# Edits to a minibinder against a bacterial ABM domain-containing protein

The target is a bacterial ABM domain-containing protein.

Target sequence: MVIELLRFKVTPELRENYIQKDAEIWTTALAKYPGFLGKEVWINPHNTTEVIFIVRWETKEQWQAIPQADLQAIEKNFAQAFGDNYELLELAEYQVRKFAN

Starting binder sequence: NQEEEVREAIPELMRMARALRKIRAEIEEAEEEGGEEGEERIKELKKEFREAHADFIALARYILRHMSDQ

Structure prediction before any mutation:
């Protein structure tokens, strides 16, 4: 299992709308691709600007196989719906070796 | 080929970052000018920013998922 971590900075007043639009547009779109296992959204109670997405993929190959044009279109749809008050701070890949009991 | 695409994507990402900074500066200039023409220019610039910003994020995620394992 592979994890894609995305850390964003958002305007605090828009954070809940940001999360809602992400679920409506990104999570809904990703659910149709092979290997998508789910997505968590984390907030930091000590930093109201922070939103972290934890996207789980069954295999790296399935994650890599998503057409780039599809992902570009989804991001453009998201930006059109939400606006421009979000900033990418961090991207990271993690590979899971142990699952929850 | 995909290895060449990843290699070329990094300087393209940097170019996009510079373009985004330029659009942001133009928005700030239009905000200082004000008036009806300033507001219309801001609307157009924000649309341009949203599209370029989306392309930037998508390219950054492409680079991540196609990077070689360490």
């Amino acid at each position: 299992m592979v994890i894609e971590l995305l850390r964003f900075k958002v305007t605090p007043e828009l954070r809940e709308n940001y999360i809602q639009k992400d679920a409506e547009i990104w999570t809904t779109a990703l659910a149709k691709y092979p290997g998508f296992l789910g997505k968590e959204v984390w907030i930091n109670p000590h930093n109201t600007t922070e939103v972290i997405f934890i996207v789980r993929w069954e295999t790296k190959e399935q994650w890599q196989a998503i057409p780039q044009a599809d992902l570009q279109a989804i991001e453009k749809n998201f930006a059109q719906a939400f606006g421009d008050n979000y900033e990418l701070l961090e991207l990271a890949e993690y590979q899971v070796r142990k699952f929850a009991n | 080929n995909q290895e060449e695409e990843v290699r070329e994507a990094i300087p393209e990402l940097m170019r996009m970052a510079r373009a985004l900074r330029k659009i942001r500066a133009e928005i700030e200039e239009a905000e200082e000018e004000g008036g009806e023409e300033g507001e219309e220019r801001i609307k157009e610039l924000k649309k341009e920013f949203r599209e370029a910003h989306a392309d930037f994020i998508a390219l950054a995620r492409y680079i991540l998922r196609h990077m070689s394992d360490q």

All structures and effects on binding described here are computed predictions, plausible perhaps, but not measured.

1. The first candidate applies Ile57Val/Arg61Phe/Arg65Val to the second helix of the starting binder. Ile57 rests on target Glu75 and Tyr86. Arg61 forms a salt bridge with target Glu4 and lies against Leu6, Trp26 and Leu91, while Arg65 lies along target Trp63 and Gln64 and hydrogen-bonds to Gln68. The result is a large predicted loss. The binder cannot be placed reliably on the target, so no new contacts can be read. Removing long, charged side chains from partly polar surroundings is a plausible cause.

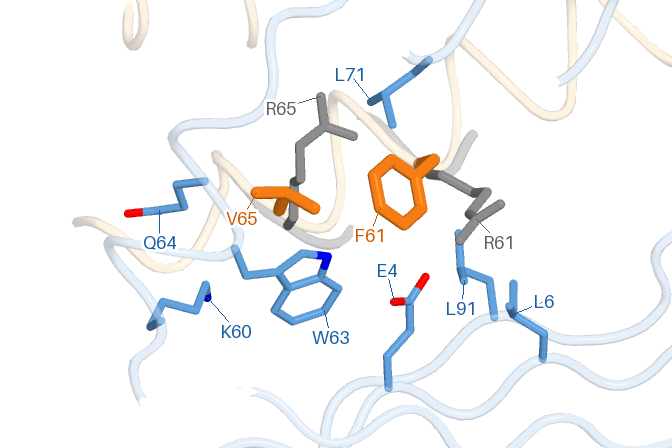
Binder edits Arg65Val and Arg61Phe, with old side chains in gray, new ones in orange, and target residues including Glu4, Leu6, Trp63 and Gln64 in blue. The close-ups each come from a single predicted structure, whose polar contacts are dashed; some don't hold up in repeat predictions, and the text doesn't count them.

2. Phe49His/Arg65Asn, also made on the starting design, changes Arg65 and a second-helix phenylalanine that touches target Asp84. The pair is predicted to weaken binding. His49 adds a hydrogen bond to target Asp84, and Asn65 bonds to the backbone of target Trp63 but not to Gln68. Binder Arg61 also loses contact with target Leu91. The new hydrogen bonds apparently do not make up for what is lost.

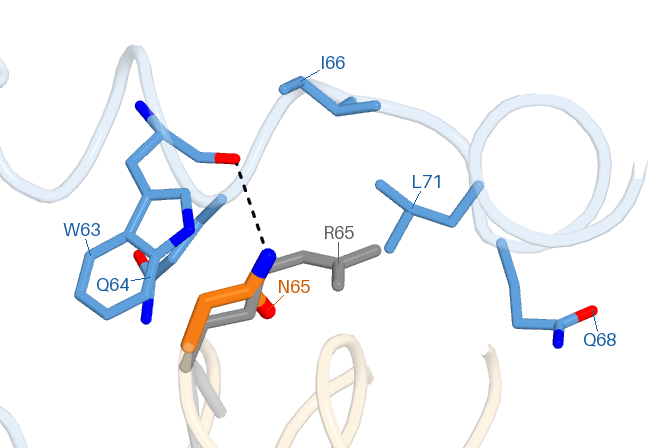
Binder edit Arg65Asn beside target Trp63, Gln64 and Gln68.

3. Arg24Val/Leu64Val/Arg65Ile alters Arg65, its neighbor Leu64, which sits against target Trp63, Leu91 and Ala92, and first-helix Arg24, which grazes target Asp84. This candidate is expected to reduce affinity. Val24 makes no lasting contact, Val64 falls short of target Trp63, and Ile65 lacks the bond to target Gln68. These losses may be compounded by the poorer fit of beta-branched side chains in a helix.

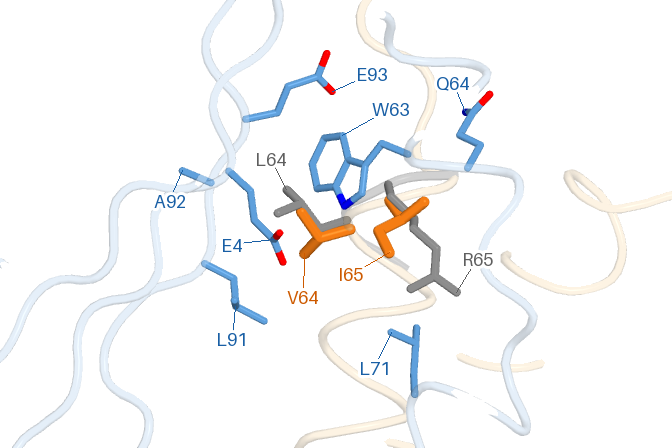
Binder edits Arg65Ile and Leu64Val with target Trp63, Gln64, Leu91 and Ala92.

4. His53Ile/Arg65Gly replaces Arg65 and a second-helix histidine that leans on target Tyr86 and hydrogen-bonds to its backbone. A large predicted loss follows. Ile53 touches target Asp84 and Tyr86, but its side chain cannot hydrogen-bond, and Gly65 keeps only the backbone bond that arginine also makes to target Gln64. The missing contacts and the flexibility of glycine probably outweigh the contacts gained elsewhere.

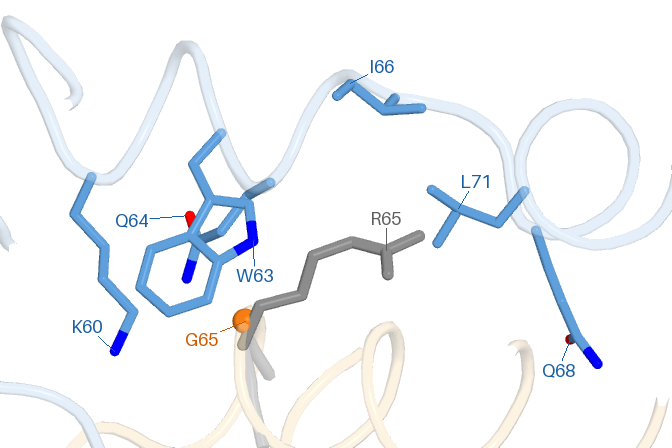
Binder edit Arg65Gly near target Lys60, Trp63, Gln64 and Gln68.

5. Glu51Val/Ala60Val affects the margins of the interface, where Glu51 skims target Lys76 and Ala60 just reaches target Leu88 and Leu91. The edits are predicted to weaken binding. Val51 remains peripheral and Val60 makes fuller contact with target Leu88, so the contacts do not explain the result. Exchanging good helix formers for valine may destabilize the second helix.

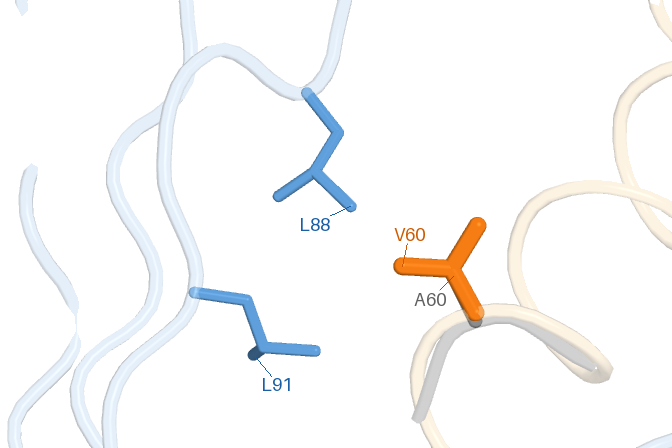
Binder edit Ala60Val with target Leu88 and Leu91.

6. Asp55Glu/Arg65Glu lengthens the second-helix aspartate that pairs with target Lys76 and reverses the charge beside target Trp63 and Gln64. The outcome is a predicted loss. Glu55 does not keep the salt bridge, and Glu65 still lies on target Trp63 and Gln64 without bonding to Gln68. Binder Ala54 and Arg61 also part from target Lys76 and Leu91, respectively. Either edit could contribute.

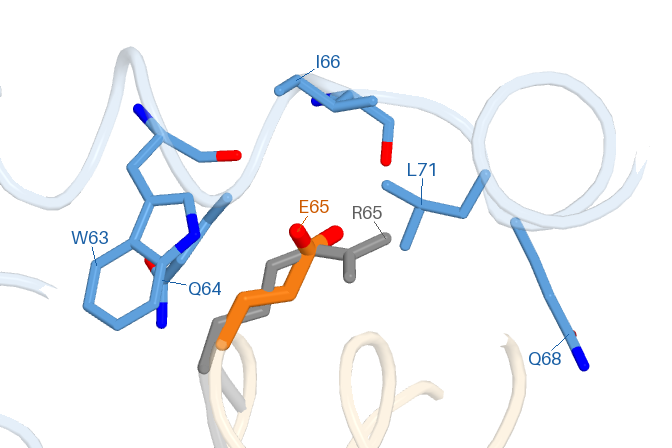
Binder edit Arg65Glu beside target Trp63, Gln64 and Gln68.

7. Arg50His/His66Thr changes widely separated points on the second helix. Arg50 lies over target Ala79 and Gly83, and His66 touches target Gln64 and bonds to its backbone. The combination is expected to reduce affinity. His50 forms hydrogen bonds with target Asp84 and Asn85, and binder Arg24 gains a salt bridge to target Glu87. However, His50 leaves target Ala79, Phe49 leaves target Asp84, and Thr66 hardly reaches target Gln64. The added polar contacts may be worth less than the packing they displace.

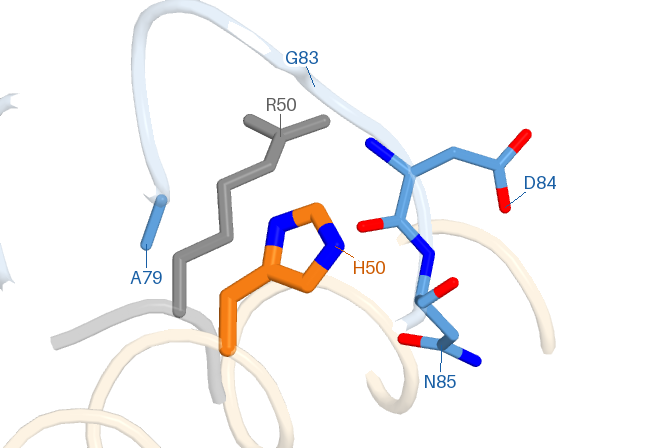
Binder edit Arg50His with target Ala79, Gly83, Asp84 and Asn85.

8. Asp55Gln/Ala60Gly/Arg61Lys neutralizes the partner of target Lys76, removes the methyl group near target Leu88 and Leu91, and exchanges the basic residue paired with target Glu4. Predicted binding is about unchanged, and the starting design remains the best design so far. Gln55 has no stable partner, while Lys61 lies against target Leu6 and Trp26 and pairs with Glu75 instead of Glu4. This suggests that the salt bridge at binder position 55 is dispensable and that a positive charge at 61 can use either glutamate.

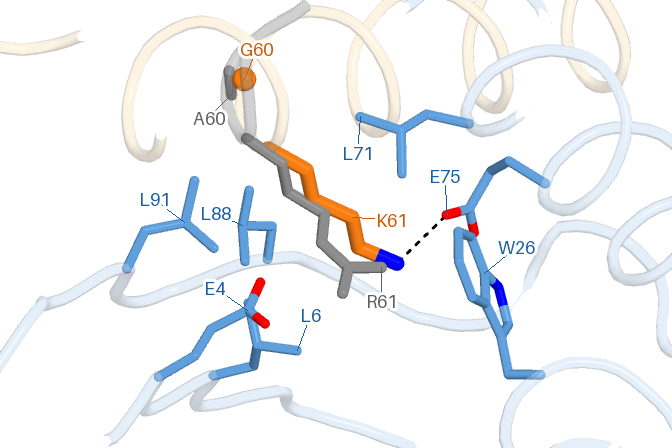
Binder edits Arg61Lys and Ala60Gly among target Glu4, Leu6, Trp26, Glu75 and Leu91.

9. Leu64Glu/Arg65Lys puts an acid where leucine meets target Trp63, Leu91 and Ala92, and a lysine where arginine bonds to target Gln68. Expected affinity stays about level, and the edits are not kept. Glu64 retains only target Leu91, whereas Lys65 lies along target Trp63 and Gln64 and bonds to their backbones and that of Ile66. Lysine probably suits this site because, like arginine, it offers a long hydrocarbon stem with a positively charged hydrogen-bond donor at its tip.

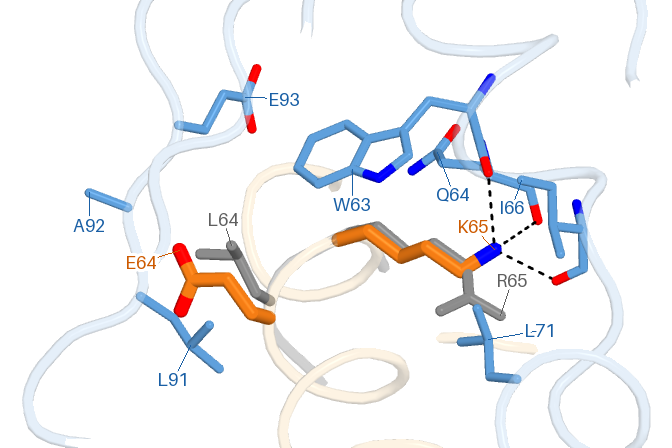
Binder edits Arg65Lys and Leu64Glu with target Trp63, Gln64, Ile66 and Leu91.

10. Arg24Lys/His66Asn exchanges the arginine at the fringe of target Asp84 and the histidine bonded to the backbone of target Gln64. No appreciable change in binding is predicted, so the starting design stays in place. Lys24 finds no consistent partner, and Asn66 only brushes target Gln64. The hydrogen bond from binder His66 therefore seems to contribute little.

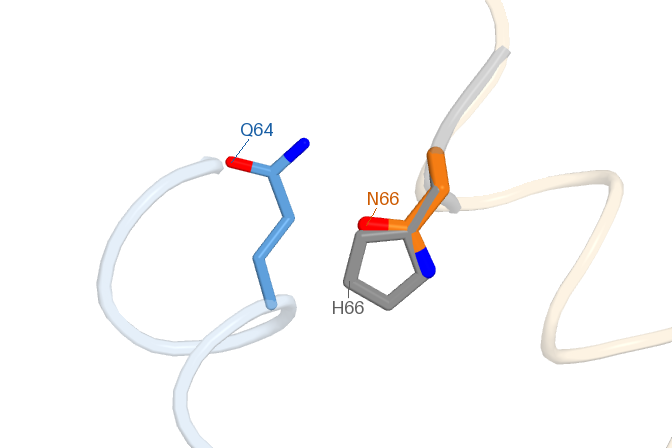
Binder edit His66Asn next to target Gln64.

11. Ala54Leu/Leu59Ile/Ala60His changes the middle of the second helix. Ala54 sits against target Glu75 and Lys76, Leu59 grazes target Gln68, and Ala60 lies at the edge of target Leu88 and Leu91. The candidate is predicted to weaken binding greatly. No dependable binding arrangement emerges. One possibility is that bulky replacements for the alanines keep the helix from approaching the target closely.

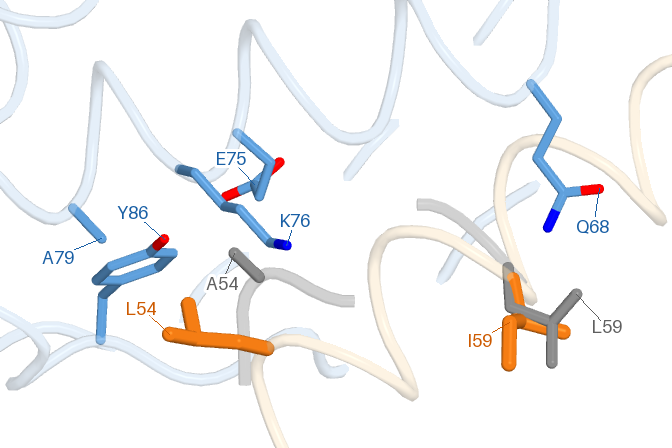
Binder edits Ala54Leu and Leu59Ile with target Gln68, Glu75 and Lys76.

12. Arg61Leu/Arg65Leu substitutes leucine for the arginines that reach target Glu4 and Gln68, respectively. The predicted loss is large, and the position of the binder becomes uncertain. Because leucine is a good helix former, a weakened helix is an unlikely explanation. More probably, hydrophobic bulk cannot replace reach and charge at one or both sites.

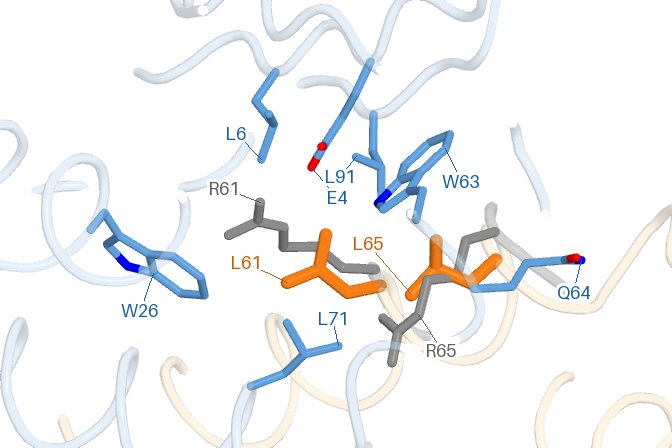
Binder edits Arg65Leu and Arg61Leu among target Glu4, Leu6, Trp26, Trp63 and Gln64.

13. Lys46Arg/Ala58Ser edits second-helix Lys46, which only just reaches target Asp84, and Ala58, which touches target Gln72 and bonds through its backbone to Gln68. The pair is predicted to strengthen binding and is carried forward as the best design so far. Arg46 forms a salt bridge with target Asp84, Ser58 keeps the contacts of alanine, and the backbone of binder Met67 gains a bond to target Lys60. The salt bridge is a likely contributor, since arginine's guanidinium group pairs well with a carboxylate, but neither edit is tested alone.

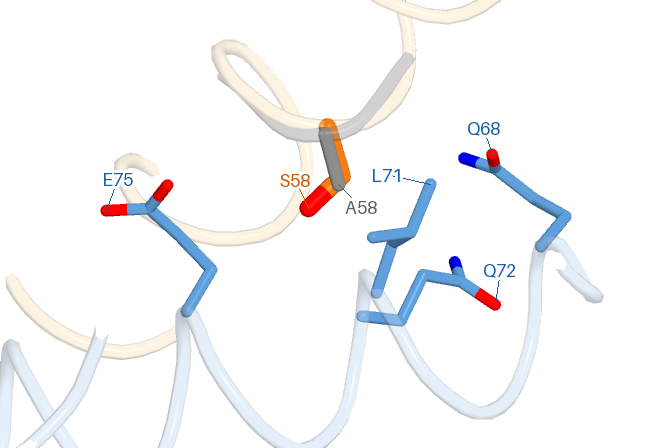
Binder edit Ala58Ser with target Gln68, Leu71, Gln72 and Glu75.

14. Ile57Arg/Leu64Lys/Arg65Pro is made on this updated design. Ile57 rests on target Glu75 and Tyr86, Leu64 on target Trp63 and Leu91 through Glu93, and Arg65 on target Trp63 and Gln64. The edits are expected to reduce affinity sharply. The modelled complex is too uncertain to assign contacts. Proline probably disrupts the end of the helix, and charges at formerly hydrophobic positions may add to the cost.

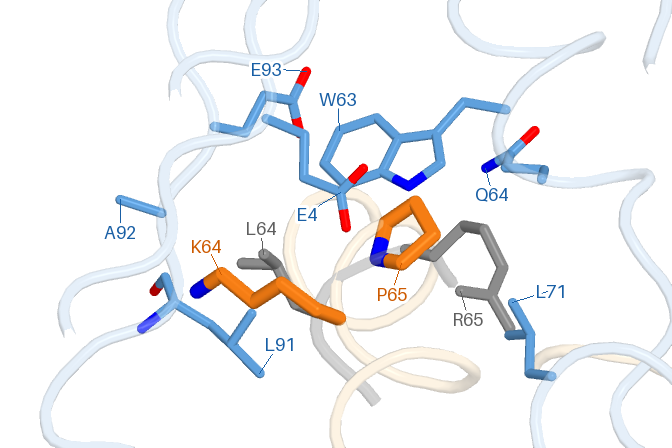
Binder edits Arg65Pro and Leu64Lys near target Trp63, Gln64, Leu91 and Glu93.

15. Phe49His/Arg50Tyr changes neighbors facing a target loop, with Phe49 on target Asp84 and Arg50 now spanning target Ala79, Gly83 and Asp84. A predicted loss results. His49 again hydrogen-bonds to target Asp84, but Tyr50 touches only that same residue. As in candidate 7, a rigid ring at binder position 50 seems less able than arginine to reach target Ala79, although His49 may share the responsibility.

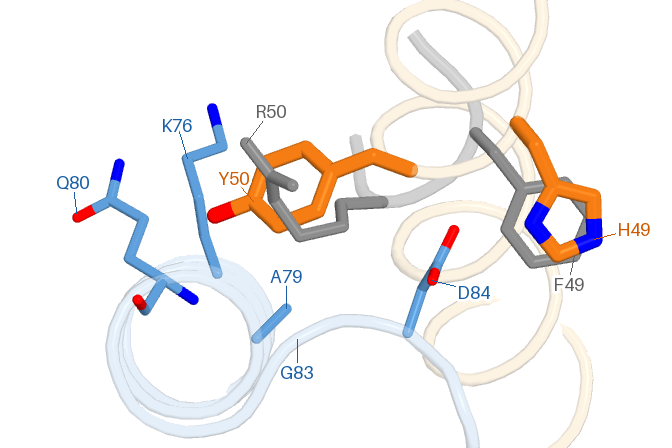
Binder edits Arg50Tyr and Phe49His with target Ala79, Gly83 and Asp84.

16. Tyr62Phe/Met67Pro removes the hydroxyl from a second-helix ring lying on target Gln68 and replaces the loop residue whose backbone bonds to target Lys60. This is predicted to weaken binding. Phe62 preserves the ring contact, but Pro67 scarcely meets target Lys60, and binder Asp69 loses its salt bridge to that lysine while moving away from the like charge of target Glu93. Proline may redirect the binder's tail, though a role for the hydroxyl is not excluded.

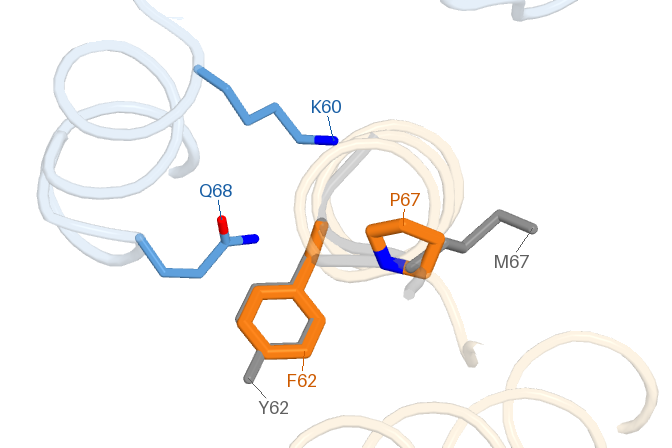
Binder edits Tyr62Phe and Met67Pro with target Lys60 and Gln68.

17. Arg7Ala/Arg24Lys/His53Asn replaces two first-helix arginines, neither in regular contact with the target, and the histidine that touches and bonds to target Tyr86. The result is a predicted gain, making this the best design so far. Ala7 stays out of the interface, Lys24 forms a salt bridge with target Glu87, and Asn53 keeps the bond to the backbone of target Tyr86 without the ring packing. The salt bridge may help, but Lys24 does not form it in candidate 10, so its value probably depends on the other edits present.

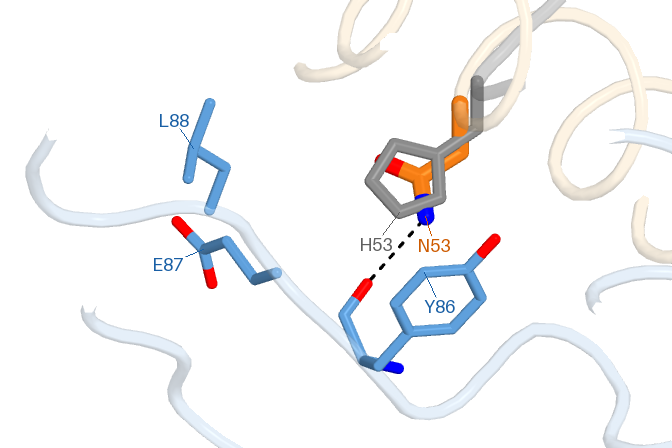
Binder edit His53Asn beside target Tyr86, Glu87 and Leu88.

18. Phe56Leu/Leu64Asn/Arg65Leu is built on candidate 17. There, second-helix Phe56 rests on target Leu88, Leu64 meets target Trp63, Leu91 and Ala92, and Arg65 bonds to target Gln68. A large loss is predicted. Leu56 no longer holds target Leu88, Asn64 leaves target Trp63, and Leu65 keeps its packing without the bond to target Gln68. New hydrogen bonds from the binder's tail apparently fail to offset these losses.

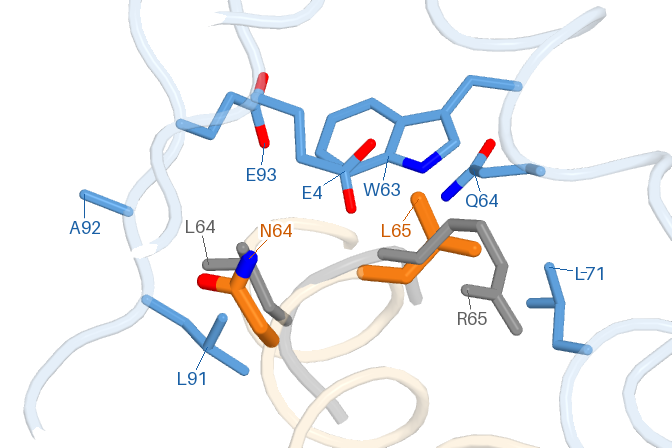
Binder edits Arg65Leu and Leu64Asn with target Trp63, Gln64, Leu91 and Ala92.

19. Ser58Thr/Leu64Asn/Met67Lys changes the serine at target Gln68 and Gln72, the leucine at target Trp63, Leu91 and Ala92, and the methionine at target Lys60. Predicted affinity is essentially the same as for candidate 17, and the edits are not adopted. Thr58 keeps the contacts of serine, Asn64 trades target Trp63 for a bond to the backbone of Ala92, and Lys67 loses the bond to target Lys60. New contacts from binder Asp55, Arg61 and Arg65 may compensate. The tolerance of Asn64 here points to Phe56Leu, Arg65Leu or both as the likelier cause of the preceding loss.

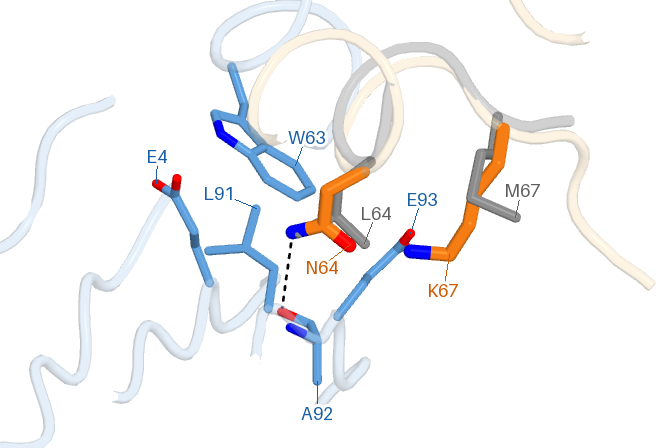
Binder edits Leu64Asn and Met67Lys with target Trp63, Leu91, Ala92 and Glu93.

The best design overall is candidate 17, which carries Arg7Ala/Arg24Lys/Lys46Arg/His53Asn/Ala58Ser relative to the start. Together these edits are expected to enhance affinity, and the interface is modelled with confidence.

Final binder sequence: NQEEEVAEAIPELMRMARALRKIKAEIEEAEEEGGEEGEERIKELRKEFREANADFISLARYILRHMSDQ

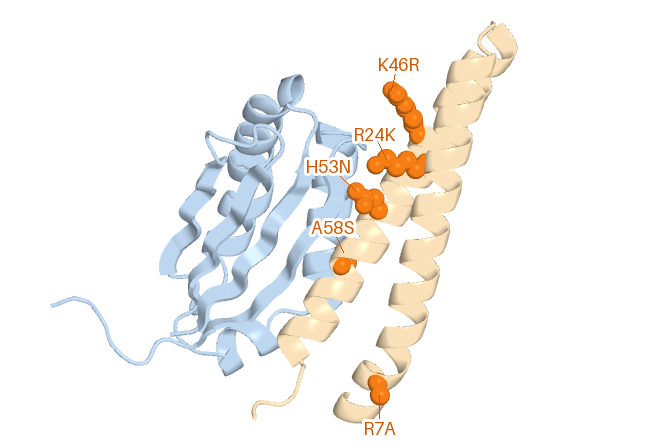
The whole final complex, with the target in pale blue, the binder in pale orange, and side chains that differ from the start as orange spheres.

Against this target, the predictions favor an interface carried by the binder's second helix, with long, positively charged side chains at positions 61 and 65. Position 61 lies on target Leu6 and nearby hydrophobic residues while reaching Glu4 or Glu75, and position 65 runs along target Trp63 and Gln64 while donating hydrogen bonds. Arginine or lysine appears suitable, whereas every candidate with another residue at either site shows a predicted loss. Because edits always come in groups, these and the following preferences are inferences.

In the middle of the helix, the favored design keeps hydrophobic Phe56 on target Leu88 and Ile57 among target Phe8, Tyr86 and Leu88. It has small residues at binder positions 54 and 60, serine at 58, and a polar side chain at 53 that bonds to the backbone of target Tyr86. Binder Arg46 and Lys24 pair with the acidic target Asp84 and Glu87, while Phe49 and Arg50 cover the adjoining loop. Binder positions 55, 64 and 66 appear more permissive.

The predictions argue against stripping the charge from binder positions 61 and 65, enlarging the alanines at 54 and 60, placing a ring at 50, or introducing proline near the end of the second helix. They also give little reason to seek extra hydrogen bonds at the expense of existing packing.